# Substitutions in a minibinder against holo-[acyl-carrier-protein] synthase

The target is holo-[acyl-carrier-protein] synthase from an unclassified Candidatus Margulisiibacteriota bacterium. Enzymes of this family attach the phosphopantetheine arm to acyl carrier protein.

Target sequence, possibly one domain of the protein: MIGIDIVEVSRIKKIIDAYGDKFLKKVFSAGEIKYSTVSPEMQYQRFAVRFAAKEAVVKALGTGFRTITWKDIEIVKNDMDKPLVKLSEKASTFCEQQGIKNIHVSLSHTRNYAVANVLLEKSYQGLSQ

Starting binder, 85 residues: MTEVERTFQEARERGETSKDGMQRVIARRSRRSDSEDDKFGYRVAIGLVAVLSDAEFDQLMRIFAAHGNDPDSIPAVFAQFFQSQ

The site is mostly helical, with a strand and a loop alongside. It combines hydrophobic target residues, including I15, Y19, F23, F51, F65 and W70, with charged ones such as R11, K14, K26, E55 and R66. The binder covers it with helices 3 and 5, while helices 2 and 4 add salt bridges.

All structures and outcomes here are computed, and none has been checked by experiment. Each mutant is made from the running best and compared with it. Its substitutions are carried forward only if it improves on that design.

## A79L

Binder A79, in helix 5, packs against target Y19. The leucine mutant scores above the starting design and becomes the running best.

L79 keeps the Y19 contact, while binder F78 eases away from that ring. The larger aliphatic side chain probably covers the tyrosine better than a methyl group can.

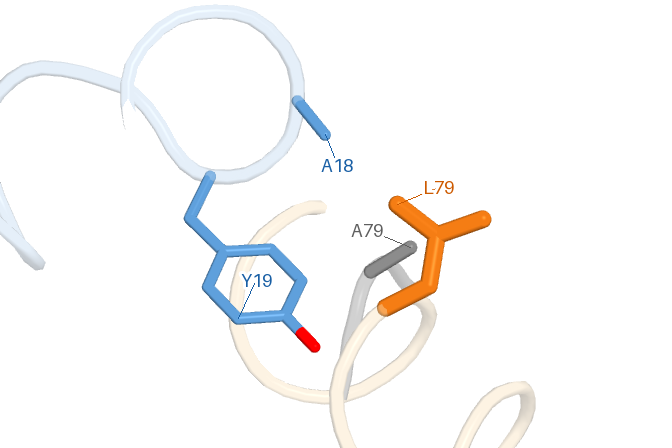
A79L beside target A18 and Y19, with the old side chain gray, the new one orange and target residues blue. Dashes in these pictures mark polar contacts in a single prediction; a bond that most other predictions lack is treated as absent in the text.

## E16I, E56T and F78Q

Binder loop residue E16 has no steady target contact, E56 in helix 4 pairs with target K26, and F78 in helix 5 grazes target Y19. Together, the substitutions are predicted to weaken binding greatly.

No reliable pose emerges. Threonine cannot keep the salt bridge and glutamine removes an aromatic ring, but their effects cannot be separated.

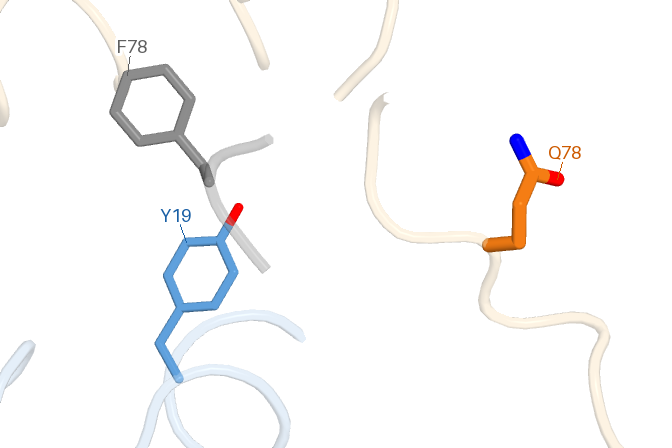
F78Q near target Y19, overlaid on the earlier pose.

## G47A

Binder G47, in helix 3, lies just within reach of target F65 and W70. Alanine here is inferior by the score.

A47 packs on both rings, but binder L48 loses target Y19 and binder V51 loses target W70. Even a methyl group may keep the helix from settling closely.

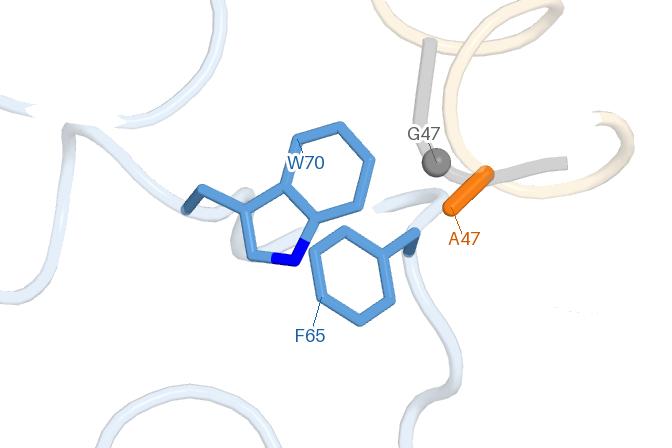
G47A with target F65 and W70.

## Q23M

Binder Q23, in helix 2, brushes target F65 and R66. Methionine is predicted to be neutral.

M23 makes no steady target contact, and binder V51 slips off target W70. The glutamine's light contacts seem to contribute little.

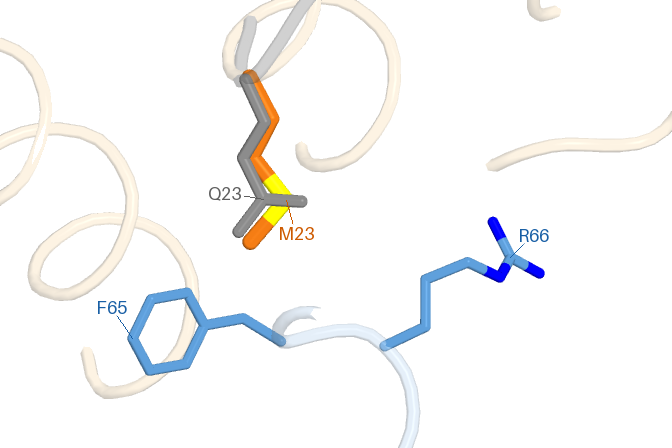
Q23M with target F65 and R66.

## E36D, A50G and F78Y

In binder helix 3, E36 grazes target R11 and A50 packs against target F65, while F78 in helix 5 lightly touches target Y19. This mutant scores far below the running best.

The pose shifts, and none of the new residues holds a steady target contact. Glycine gives up the methyl group against F65 and tends to loosen helices, making it a plausible but unproven cause.

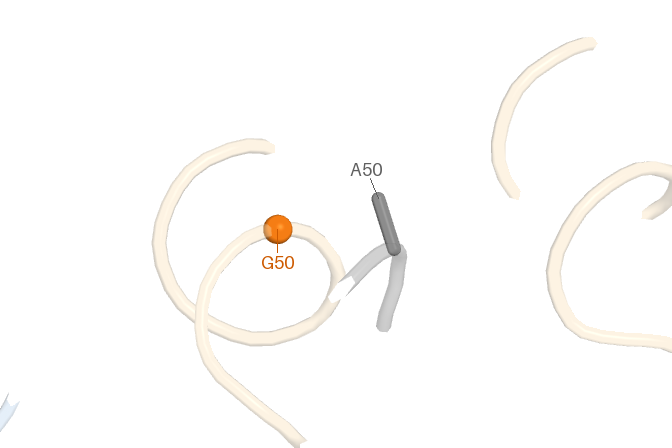
A50G, with the old binder overlaid on the new pose and no target residue near enough to draw.

## G47L

Binder G47 offers no side chain to the nearby target F65 and W70. Leucine is expected to reduce affinity sharply.

L47 packs on both, and binder F78 regains target Y19, but binder A50 loses target F65. Leucine fares worse than alanine, suggesting that this space has little room for any side chain.

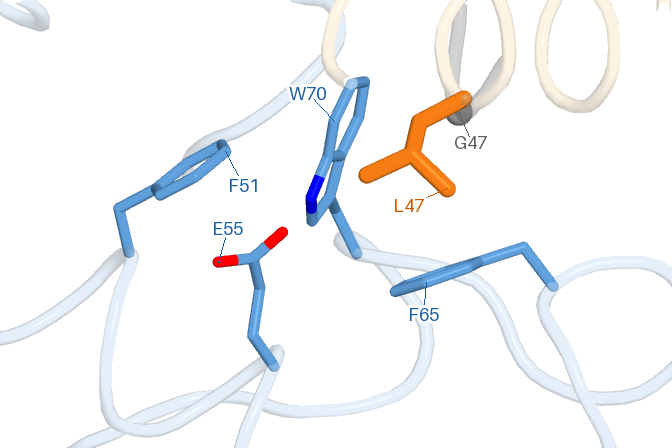
G47L among target F51, E55, F65 and W70.

## F40M, G41N and R43K

In binder helix 3, F40 packs against target V7, R11, I12, I15 and F51. G41 skims target I15, and R43 forms salt bridges with target D5 and E55. The combination is predicted to be strongly deleterious.

The binder cannot be placed with confidence. Methionine may fill the hydrophobic patch poorly, asparagine may crowd I15, and lysine may span the two acids less well than arginine.

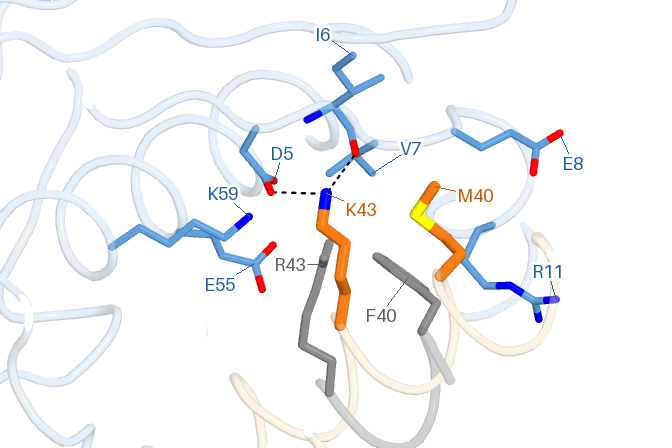
F40M and R43K near target D5, V7, R11 and E55.

## F78Y

Binder F78 makes only glancing contact with target Y19. With tyrosine alone substituted, the mutant scores about level with the running best.

Y78 packs on Y19 while binder L48 loses that contact, so the changes may offset each other.

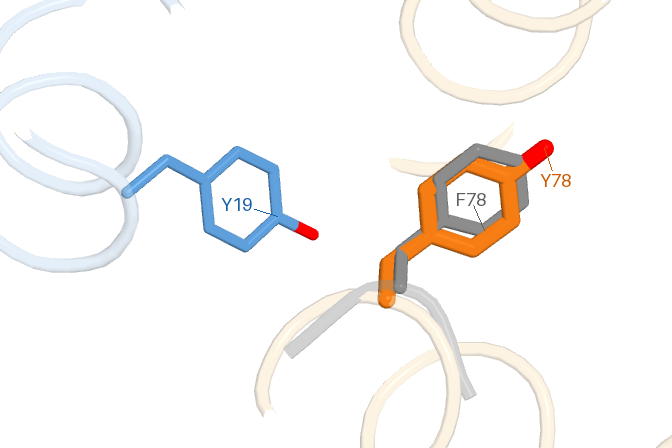
F78Y beside target Y19.

## F40M, L52E and F78D

Binder F40 occupies the hydrophobic patch around target I12 and I15, loop residue L52 grazes target K26, and F78 grazes target Y19. The mutant is far inferior by the score.

Its pose is uncertain. F40M recurs here, but two hydrophobic residues also become acids, which are costly to bury, so the cause remains open.

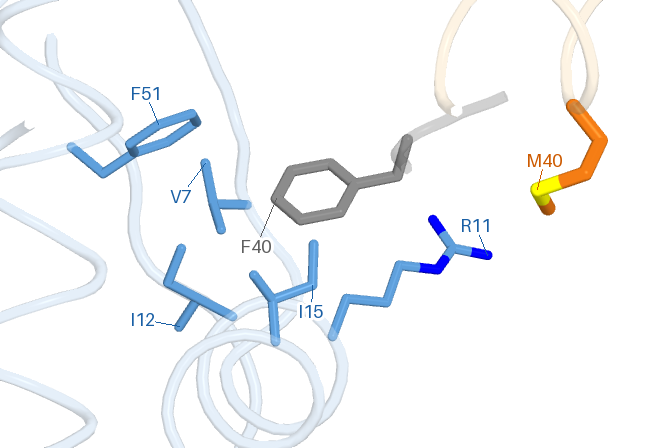
F40M with target V7, R11, I12, I15 and F51, overlaid on the earlier pose.

## D37I, V44I and L79W

In binder helix 3, D37 pairs with target R11 near the like-charged target E8, and V44 packs on target I15 and F23. Binder L79 rests on target Y19. These substitutions are expected to reduce affinity greatly.

No dependable pose is found. A salt bridge partner is gone, and extra bulk may overfill either packing position.

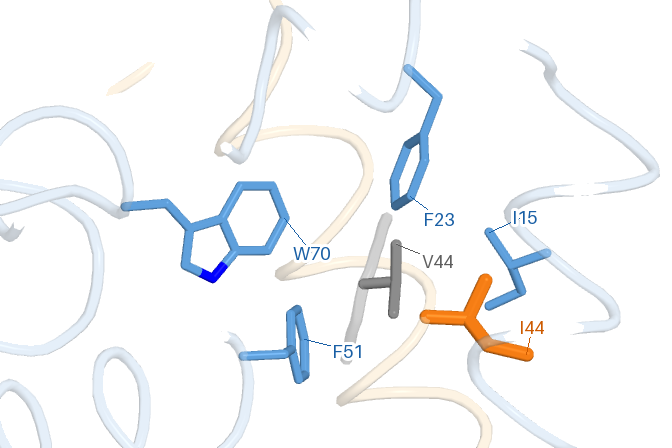
V44I with target I15, F23, F51 and W70, overlaid on the earlier pose.

## F81L

Binder F81, in helix 5, only brushes target K22. Leucine scores far below the running best.

The model no longer settles on a pose, which so light a contact does not explain. The ring may instead support the binder's own fold.

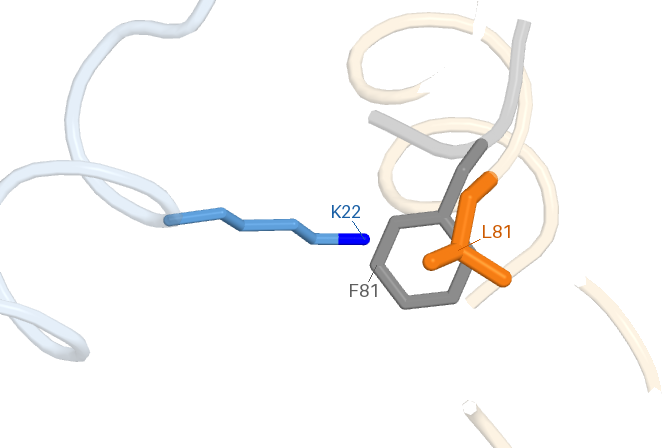
F81L near target K22.

## P75S, F78Y and F81H

Along binder helix 5, P75 and F78 skim target Y19, and F81 skims target K22. The set is predicted to weaken binding severely.

Placement is again unreliable. F78Y is neutral alone, so suspicion falls on P75S and F81H, particularly given the result for F81L.

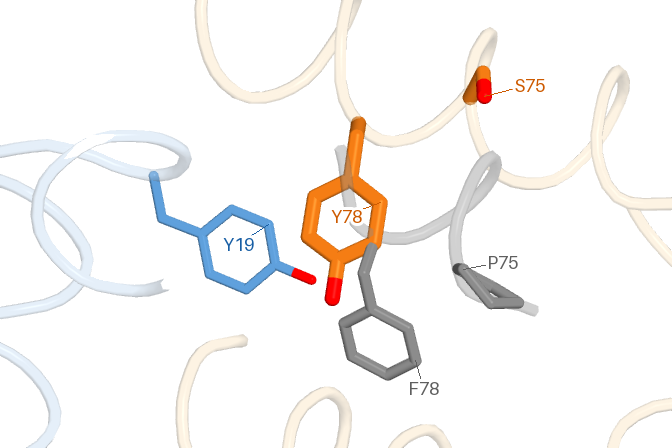
F78Y and P75S near target Y19, overlaid on the earlier pose.

## R24Y

Binder R24, in helix 2, sits near target R66, another positive charge. Tyrosine is predicted to be strongly deleterious.

There is no trustworthy pose. Removing a repulsion would ordinarily help, so the contacts do not account for this result.

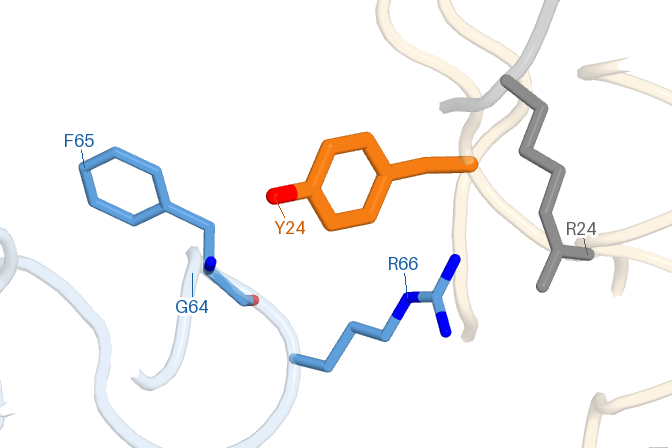
R24Y with target G64, F65 and R66, overlaid on the earlier pose.

## E36D

Binder E36 lies at the edge of contact with target R11. Aspartate leaves the score essentially unchanged.

D36 keeps the charge and the same light contact. With E36D and F78Y each neutral, A50G becomes the likeliest cause of their joint mutant's decline, although a combined effect is possible.

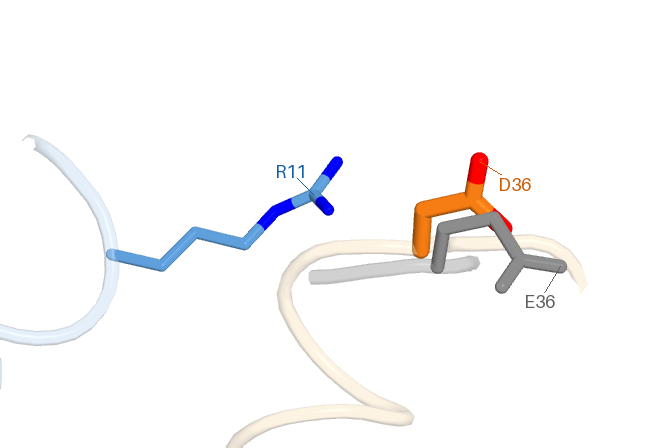
E36D beside target R11.

## R24K, E56Q and F81M

Binder R24 lies near target R66, E56 forms a salt bridge with target K26, and F81 grazes target K22. This mutant is greatly inferior by the score.

No convincing pose results. The substitutions look conservative, but they remove the charge facing K26 and alter two positions already shown to be sensitive.

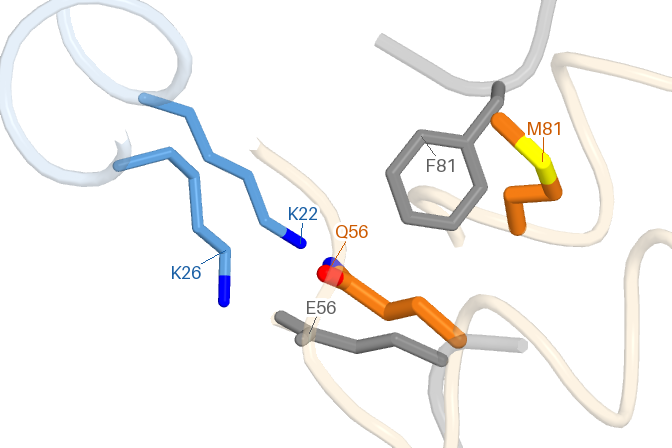
E56Q and F81M with target K22 and K26, overlaid on the earlier pose.

## Q23F, R43Y and F78V

Binder Q23 brushes target F65 and R66, R43 bridges target D5 and E55, and F78 brushes target Y19. A large drop in affinity is predicted.

The binder's position is unresolved. Tyrosine cannot supply the charge that suits the two acids, a likely cost, though the other substitutions may contribute.

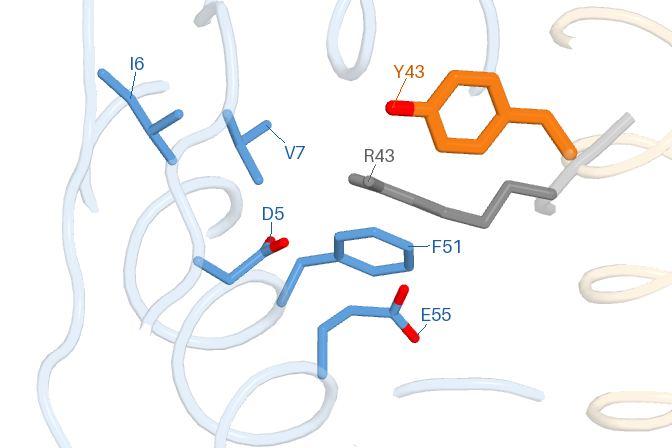
R43Y with target D5, V7, F51 and E55, overlaid on the earlier pose.

## Q23R, A50S and V51A

Binder Q23 grazes target F65 and R66. In binder helix 3, A50 packs on target F65, and V51 on target K26, T69 and W70. The mutant is expected to enhance affinity and becomes the running best.

R23 packs against R66 despite their like charges. S50 keeps the F65 packing and adds a hydrogen bond to its backbone, A51 retains only W70, and binder F78 regains target Y19. The hydrogen bond may anchor the target loop, and the smaller A51 may allow a closer fit, but no substitution can be credited individually.

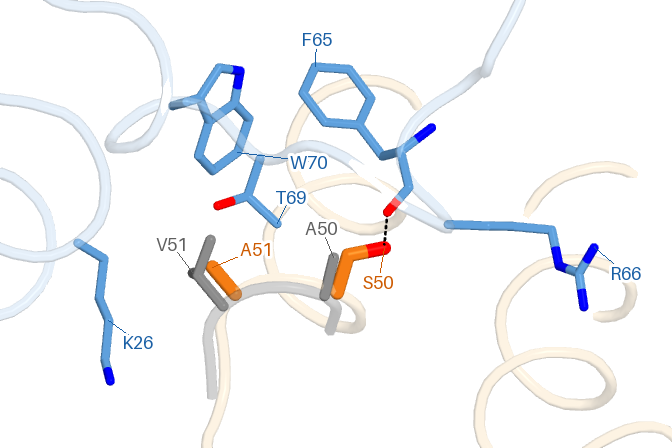
V51A and A50S with target K26, F65, R66, T69 and W70.

## D37W, F40S and L48M

In binder helix 3, D37 pairs with target R11 and K14, F40 fills the patch around target I12 and I15, and L48 packs on target Y19, F23 and W70. The mutant scores far below the running best.

It yields no credible pose. Losing both the acid and the phenyl ring probably undermines this end of the interface, and the part played by L48M is unknown.

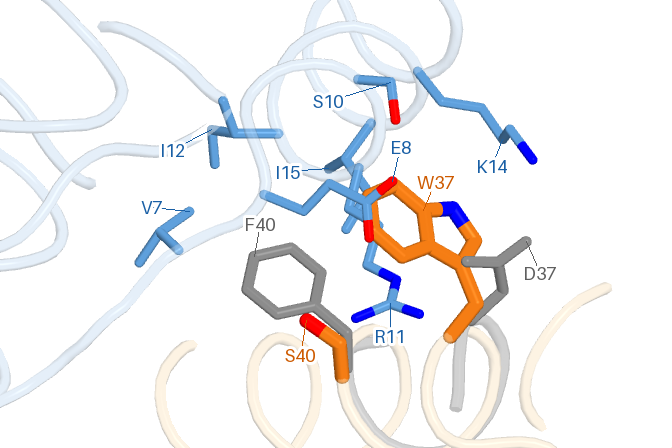
F40S and D37W near target V7, R11, I12, K14 and I15, overlaid on the earlier pose.

## What the target wants from a binder

The best design overall carries Q23R, A50S, V51A and A79L. It scores far above the starting design, and its interface is predicted with confidence.

Final sequence: MTEVERTFQEARERGETSKDGMRRVIARRSRRSDSEDDKFGYRVAIGLVSALSDAEFDQLMRIFAAHGNDPDSIPAVFLQFFQSQ

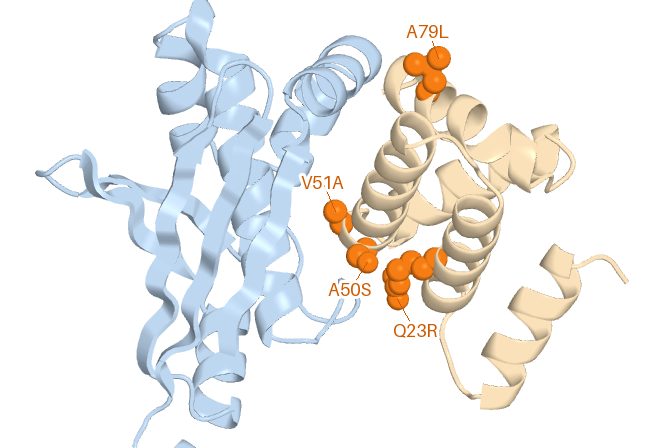
The final complex, with the target pale blue, the binder pale orange and side chains that differ from the start as orange spheres.

The predictions favor a hydrophobic face on binder helix 3. F40 covers target V7, I12, I15 and F51, V44 meets target I15 and F23, and L48 meets target Y19, F23 and W70. From helix 5, binder F78, L79 and F82 gather around target Y19. Leucine is preferred to alanine at 79 and also reaches target A18 in the final model, while tyrosine is tolerated at 78.

Complementary charges surround this core: binder D20 with target R66, D37 with target R11 and K14, R43 with target D5 and E55, and E56 with target K26. Mutants altering D37, F40, R43 or E56 all score poorly, though always with other substitutions present.

Near target F65 and W70, the predictions favor small binder residues: glycine at 47, and serine at 50 with alanine at 51, accompanied by arginine at 23. They argue against adding bulk at 47, probably against glycine at 50, and against replacing binder R24 or F81, which appear to matter more than their target contacts suggest.